Designing an antibody against a Streptomyces DUF6233 protein

An arginine on a target loop brings a long, positively charged side chain to a site that also holds glutamates, histidines and oily groups. The target is the DUF6233 domain-containing protein from Streptomyces, possibly just one domain of it, and the binder is an antibody Fv. All structures and binding outcomes here are computed, not measured, and may be mistaken.

Target sequence: MNELPPDPPRLRAILSHLDQQLATTETIATYLRLQREAVHRALTAADPAPTPQQRPQSPSRPKSAYISEQAIHQGHPLGCTVHVGGCVMATRPVTGLTAEEARGALSKDARFFHPCEFCRPDTALGILE

Starting design: VH: QVQLQQSDAELVKPGASVKISCKASGYSFTSYRMHWAKQKPEQGLEWIGYIYPSNGDTKYNEKFKGKATLTADKSSSTAYMQLNSLTSEDSAVYFCKRGSLPHWGQGTTLTVSS VL: DIQMTQSPASLSVSVGETVTITCRASENIDNRLAWYQQKQGKSPQLLVYAANNLQDGVPSRFSGSGSGTQYSLKINSLQSEDFGSYYCQHDDDTLLTFGGGTRLEIK

This is the structural model for those sequences.
Amino acid sequence: MNELPPDPPRLRAILSHLDQQLATTETIATYLRLQREAVHRALTAADPAPTPQQRPQSPSRPKSAYISEQAIHQGHPLGCTVHVGGCVMATRPVTGLTAEEARGALSKDARFFHPCEFCRPDTALGILE
Amino acid sequence: QVQLQQSDAELVKPGASVKISCKASGYSFTSYRMHWAKQKPEQGLEWIGYIYPSNGDTKYNEKFKGKATLTADKSSSTAYMQLNSLTSEDSAVYFCKRGSLPHWGQGTTLTVSS
Amino acid sequence: DIQMTQSPASLSVSVGETVTITCRASENIDNRLAWYQQKQGKSPQLLVYAANNLQDGVPSRFSGSGSGTQYSLKINSLQSEDFGSYYCQHDDDTLLTFGGGTRLEIK
């Protein structure tokens, strides 16, 4: 059990230390939130909509070599499914990937990215187990 | 080519347990979920659950929680389903299935008879 | 959980007739629906995937259609080898839900 001292001077010293730790933690949290927001903006910029039609009512699917589809379960994604581009099993909105990005997703980030069981992008990318 | 070979038919007594196997070949066993389904005579297909062999994650249809236990052995590329406390209601054909499409095992008939 | 209601439960028809089997989902499933044929004593075989895509090797007299919550399998010019059971299946990448099935019998 971590007991506190009974006297006000030591209690005030402990409180001051904790307040400083909280302020430092809030600064770090703010920095991380700003970094996360910047990554989101960079992701949007790296995959822009076609420039002449900034407001398409029915945007076309990406024509990338590979695509990432989010699996949505009860409003929360359980992970992403990678497909070969043009895979008809990708029935939800998708994000285009290059071959290198798809390979990285399936090999390095396998906790979050799974290969489509139909089009087998892992085989197409030459990923062996 | 993808192949899922299930264990032979079983004839067992009520109250016993059985372990049905599904040996996979022709693909990366750890890259795909393995699903199991039940089909009683003159009835439809029921989803039992899946196992993800890569990490052992399982998910079960609520109807089969406590009845079925799914495991996988990565070294033999074999998925297993254990059924406990068998009754005549458990008499059915049981299938393993790789993912959502299109590869099924040949089925294992379980007969629970006193 | 998503429920799949398949109809009719059984159907008795003659060779050469056109058959339509339907599947209704309790909510939008975004065309994530497959149709299977199962012969007596055999494993199910894929006919149609993603609502309206015919699997390689399946005769063109089979077709799938629908969107949202309602989907159909149509068999034109029924052949004697088409009798058996038919199932729809919804899949959200982790869960499978089957329709109740349709037994197609030769009259």

Numbering is sequential along each chain. H: and L: mark the binder's heavy and light chains, and residues without a prefix belong to the target.

1. What comes of H:L101G in CDR-H3 with L:D93L in CDR-L3? The pair ties with the starting design in silico and is dropped. Glycine gives up the packing of H:Leu101 on Met89 and Phe118. L:Asp93 touched Ala71 and formed a salt bridge with Arg92, but lay near the like-charged Glu69; leucine rests on Thr81 instead. L:Asp92 takes over the salt bridge and L:Ile2 meets His73, which may offset the losses.

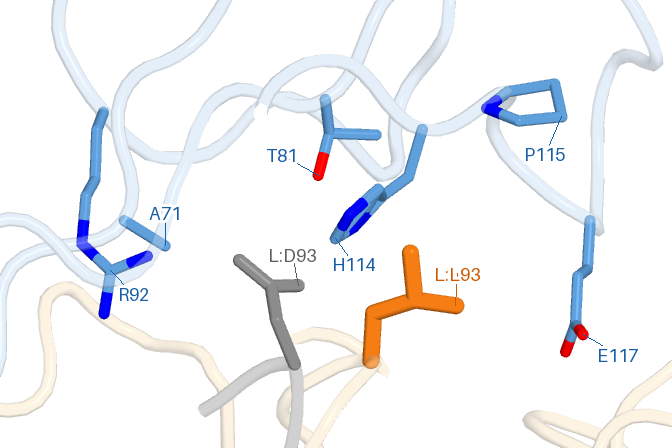
L:D93L is shown with Ala71, Thr81 and Arg92, with the old side chain gray, the new one orange and target residues blue. Only one of the repeated predictions is pictured each time, with dashes for its possible hydrogen bonds; the text follows the consensus of the predictions, so the two can differ.

2. How do L:D30F and L:R32K, both in CDR-L1, fare? Together they outperform the start in silico and become the running best. L:Phe30 keeps the backbone hydrogen bond to Thr91 and adds packing on Arg92. Like the arginine it replaces, L:Lys32 pairs with Glu69 and bonds to the Met89 backbone. It also hydrogen-bonds to Thr91 and no longer crowds Arg92 with positive charge. Either change could explain the gain.

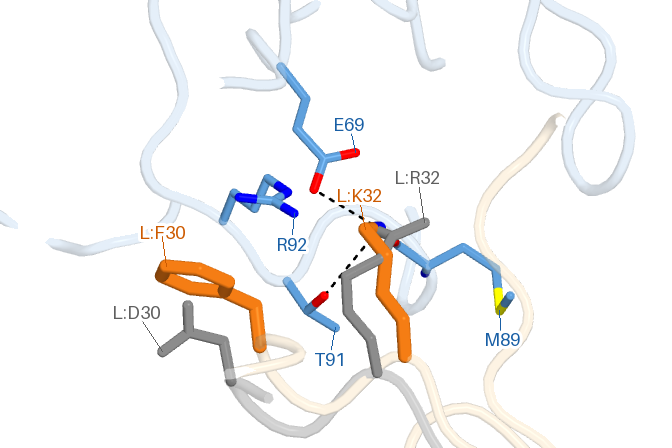
L:R32K and L:D30F are shown with Glu69, Met89, Thr91 and Arg92.

3. What follows from H:Y32W in CDR-H1, with L:N31H and L:K32T? The design underperforms the running best by a wide margin in silico. H:Tyr32 lay against Glu117 and Arg120, and L:Asn31 against Thr91, but the variant has no reliable placement from which to read new contacts. Threonine is short and uncharged, so losing the lysine's salt bridge is one plausible cause.

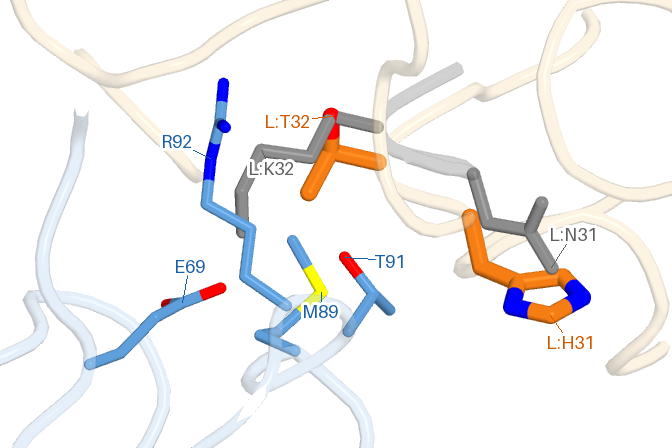
L:K32T and L:N31H are overlaid on the earlier pose, beside Glu69, Met89, Thr91 and Arg92.

4. How does the design respond to H:S31W, H:G99N and L:F30L? In silico, it underperforms. In CDR-H1, tryptophan trades the backbone bond from H:Ser31 to Arg120 for packing on Leu106, Pro115 and Ile127. In CDR-H3, H:Asn99 hydrogen-bonds to Glu117, which glycine only grazed. L:Leu30 keeps the phenylalanine's contacts. The binder shifts, perhaps to fit the larger heavy-chain residues, and the added contacts bring no net benefit.

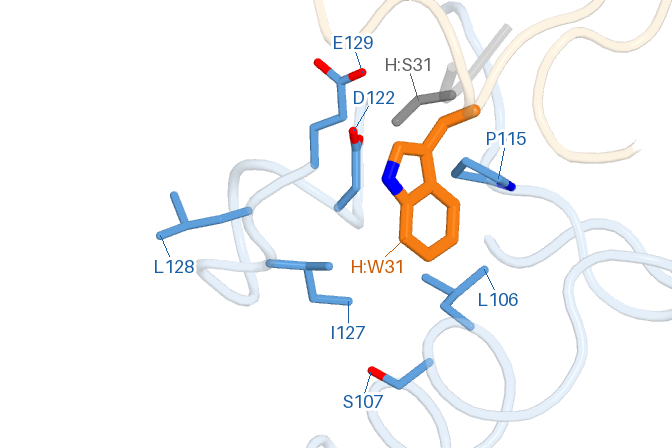
H:S31W is shown near Leu106, Pro115 and Ile127, with the old binder overlaid on the new pose.

5. What does H:G99D do alone? It underperforms in silico. Aspartate puts a negative charge beside Glu117, the binder moves, and H:Arg33 loses its salt bridge and backbone bond to that glutamate. The bond from H:Ser31 to Arg120 also goes, despite new contacts with His114 and Pro115. Repulsion probably contributes, though the shift seen with asparagine suggests that space matters too.

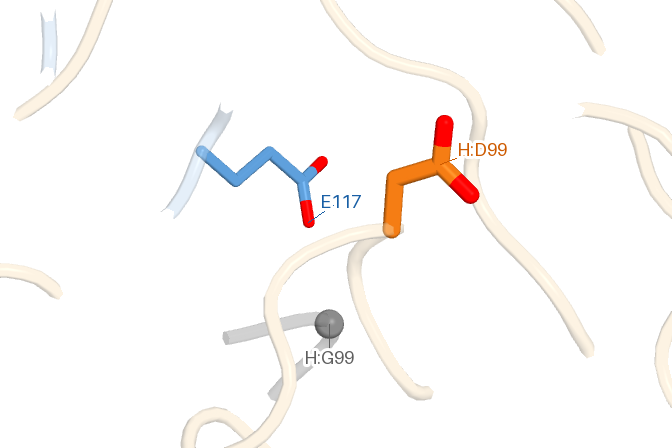
H:G99D is shown beside Glu117.

6. Where do H:S31V, L:E27K and L:F30L leave the design? They leave it underperforming in silico. H:Val31 packs on Pro115 instead of bonding to Arg120. In CDR-L1, L:Lys27 loses the glutamate's hydrogen bond to His73, and L:Leu30 holds Thr91 but not Arg92. The binder shifts and H:Arg33 releases Glu117, so the cost could have several sources.

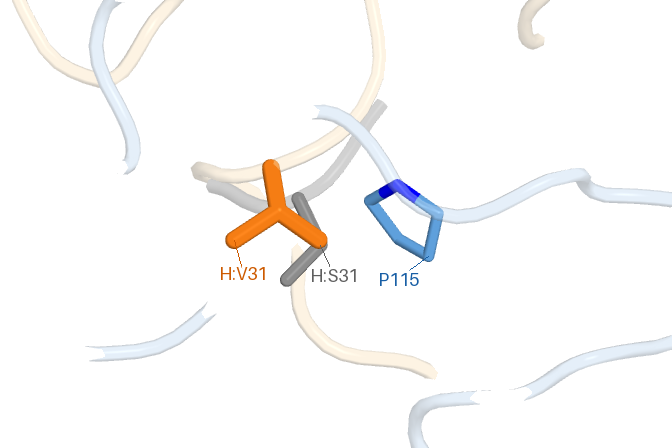
H:S31V is shown near Pro115, with the old binder overlaid on the new pose.

7. What happens with H:Y32F and L:K32S? This variant underperforms severely in silico. No dependable pose emerges. Phenylalanine keeps the ring that lay on Glu117 and Arg120, whereas serine lacks the charge and reach that lysine offered Glu69, Met89 and Thr91. That makes the lysine's loss the likelier cause, although both rounds that remove it also alter H:Tyr32.

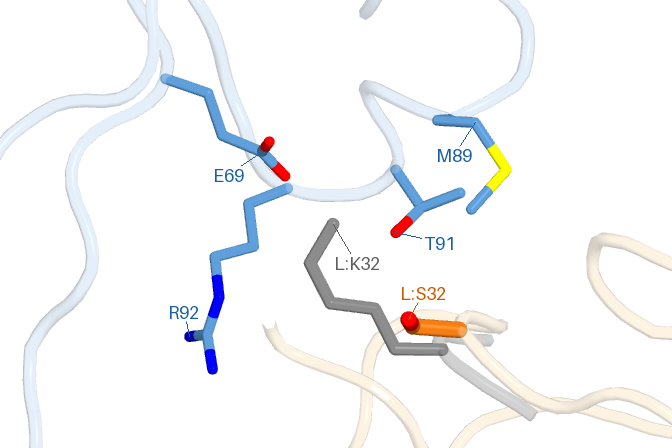
L:K32S is overlaid on the earlier pose, beside Glu69, Met89, Thr91 and Arg92.

8. How do H:S31D, H:S54H and L:Y49V compare with the running best? The trio underperforms in silico. H:Asp31 keeps the backbone bond to Arg120, and H:His54 in CDR-H2 brushes Glu129, where serine had no lasting contact. The framework residue L:Tyr49 covered Val88, Met89 and Phe118, but valine reaches only Met89. Reduced cover of this hydrophobic patch may be the cost.

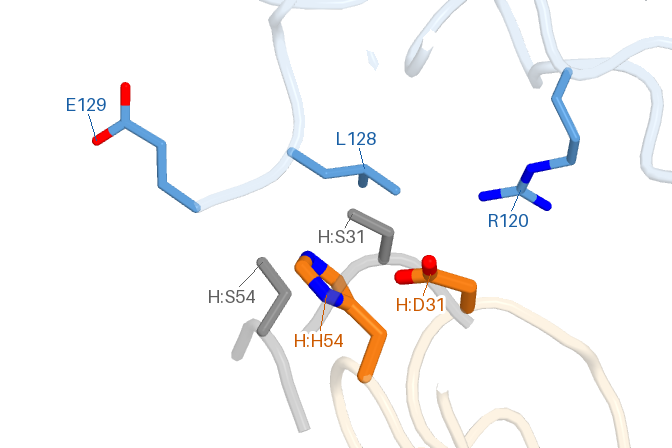
H:S31D and H:S54H are shown with Arg120, Leu128 and Glu129.

9. What is the effect of H:S100I in CDR-H3? It outperforms in silico and joins the running best. Serine only skimmed Glu117, while H:Ile100 forms a backbone hydrogen bond to it. The isoleucine side chain cannot make that bond itself, so it may help by settling the loop in a suitable shape.

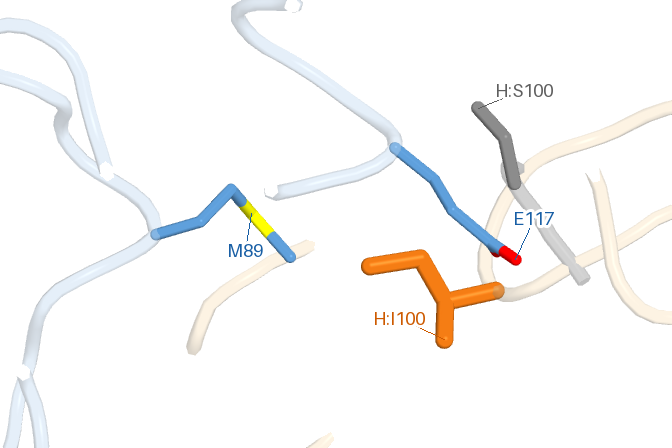
H:S100I is shown with Met89 and Glu117, with the old binder overlaid on the new pose.

10. What does L:N31R bring? In silico the result is essentially unchanged, and asparagine stays. Both side chains pack on Thr91, and the added charge finds no partner.

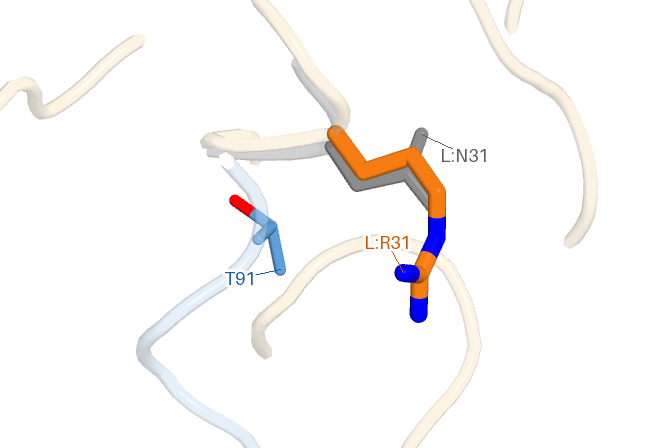
L:N31R is shown beside Thr91.

11. How does H:Y32R perform? The change underperforms in silico. Arginine packs on Glu117 and Arg120 as tyrosine did, but brings like charge close to Arg120, and H:Ser31 loses its bond to that residue. A neutral ring appears better suited to lying between these opposite charges.

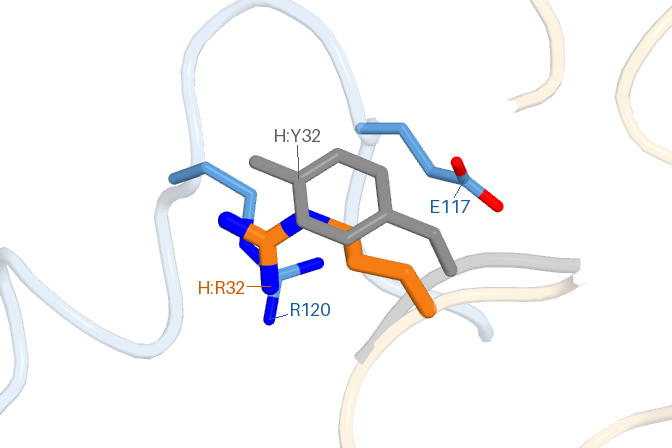
H:Y32R is shown with Glu117 and Arg120.

12. What results from H:R33S, H:G99P and L:F30Y? The combination underperforms heavily in silico. In CDR-H1, H:Ser33 hardly reaches Glu117, which arginine held by a salt bridge and a backbone bond. H:Pro99 packs on Glu117 and H:Arg98 gains a salt bridge to it, but H:Ile100 loses its bond and H:Ser31 and H:Tyr32 leave Arg120. L:Tyr30 keeps the phenylalanine's contacts, so the heavy-chain changes look more suspect.

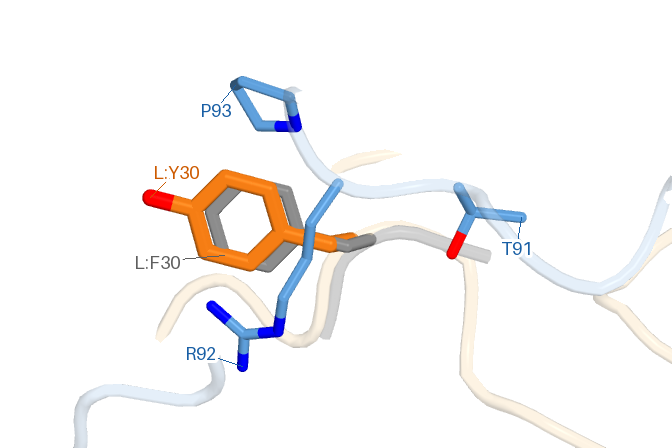
L:F30Y is shown with Thr91, Arg92 and Pro93.

13. What about H:Y32S, H:Y52N and H:I100N? In silico, these underperform the running best. H:Ser32 only grazes Glu117 and misses Arg120, giving up the tyrosine's packing. Position 52 in CDR-H2 has no stable contact before or after. H:Asn100 keeps the backbone bond to Glu117. The missing ring is the clearest loss, though the other changes may contribute.

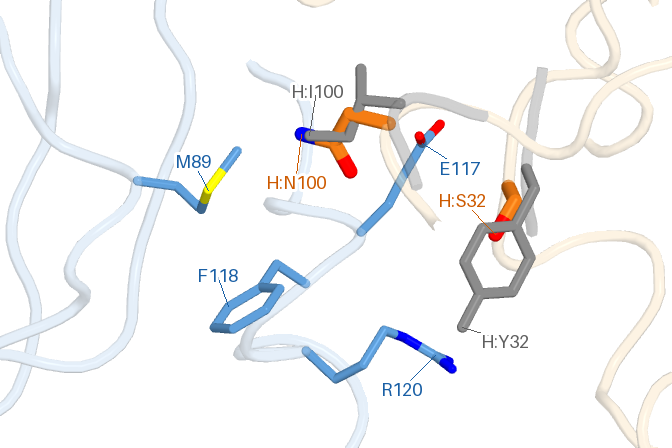
H:I100N and H:Y32S are shown with Met89, Glu117, Phe118 and Arg120.

14. How does L:F30Y fare by itself? It draws level in silico and is not kept. Either ring packs on Arg92 while the backbone bonds to Thr91, and the hydroxyl adds no contact. This supports tracing the drop in round 12 to the heavy chain.

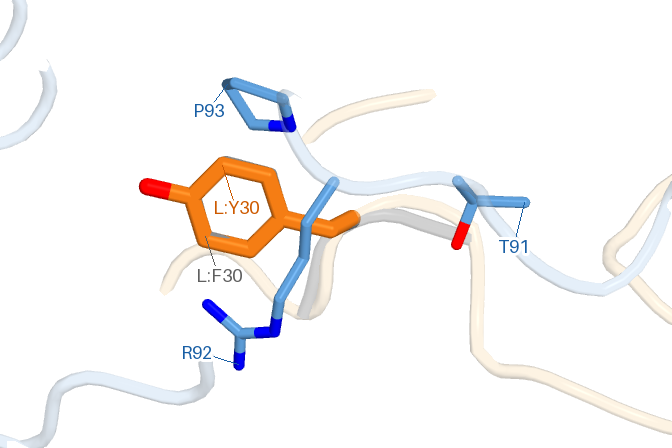
L:F30Y is shown beside Thr91, Arg92 and Pro93.

15. What do H:Y52I, L:F30M and L:D92Y produce? The design outperforms the running best in silico, and all three are kept. In CDR-L3, L:Asp92 only brushed Ala71 and Arg92, whereas tyrosine packs on Arg92 and makes a backbone hydrogen bond to it. L:Met30 preserves the phenylalanine's contacts, and position 52 still has no stable partner. L:Glu27 and L:Asp93 engage His73, while H:Arg33 loses its salt bridge and L:Asp93 its bond to Thr81. An aromatic ring suits arginine's flat end, making L:Tyr92 a plausible but unisolated source of the gain.

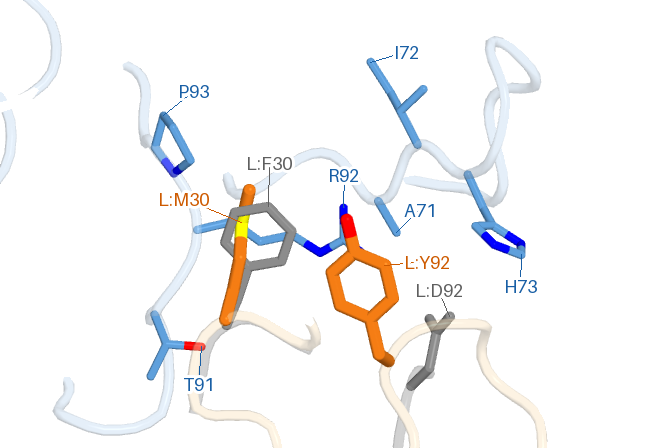
L:F30M and L:D92Y are shown with Ala71, His73, Thr91 and Arg92.

The overall best is the round 15 design, carrying H:S100I, H:Y52I, L:D30M, L:R32K and L:D92Y. It far outperforms the start in silico, with moderate confidence in its predicted interface.

Final design: VH: QVQLQQSDAELVKPGASVKISCKASGYSFTSYRMHWAKQKPEQGLEWIGYIIPSNGDTKYNEKFKGKATLTADKSSSTAYMQLNSLTSEDSAVYFCKRGILPHWGQGTTLTVSS VL: DIQMTQSPASLSVSVGETVTITCRASENIMNKLAWYQQKQGKSPQLLVYAANNLQDGVPSRFSGSGSGTQYSLKINSLQSEDFGSYYCQHDYDTLLTFGGGTRLEIK

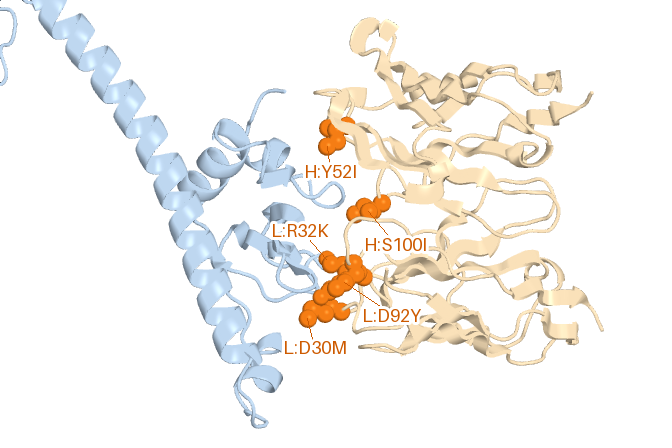
The final complex shows the target in pale blue, the binder in pale orange and side chains that differ from the start as orange spheres.

On the light chain, the predictions favor a long, positive side chain at L:32, with lysine reaching Glu69, Met89 and Thr91. They favor uncharged bulk against Arg92, from methionine or an aromatic ring at L:30 and tyrosine at L:92. The broad ring of L:Tyr49 covers Met89 and Phe118, and L:Glu27 offers His73 a hydrogen bond.

On the heavy chain, they favor backbone bonds to Glu117 from H:Arg33 and H:Ile100, and to Arg120 from H:Ser31. H:Tyr32 supplies a neutral ring against both, and glycine at H:99 appears to leave useful room. The clearest things to avoid are negative charge at H:99 and positive charge at H:32. On evidence from combined changes, the predictions also disfavor short side chains at L:32, L:49, H:32 and H:33, and hydrophobic replacements at H:31.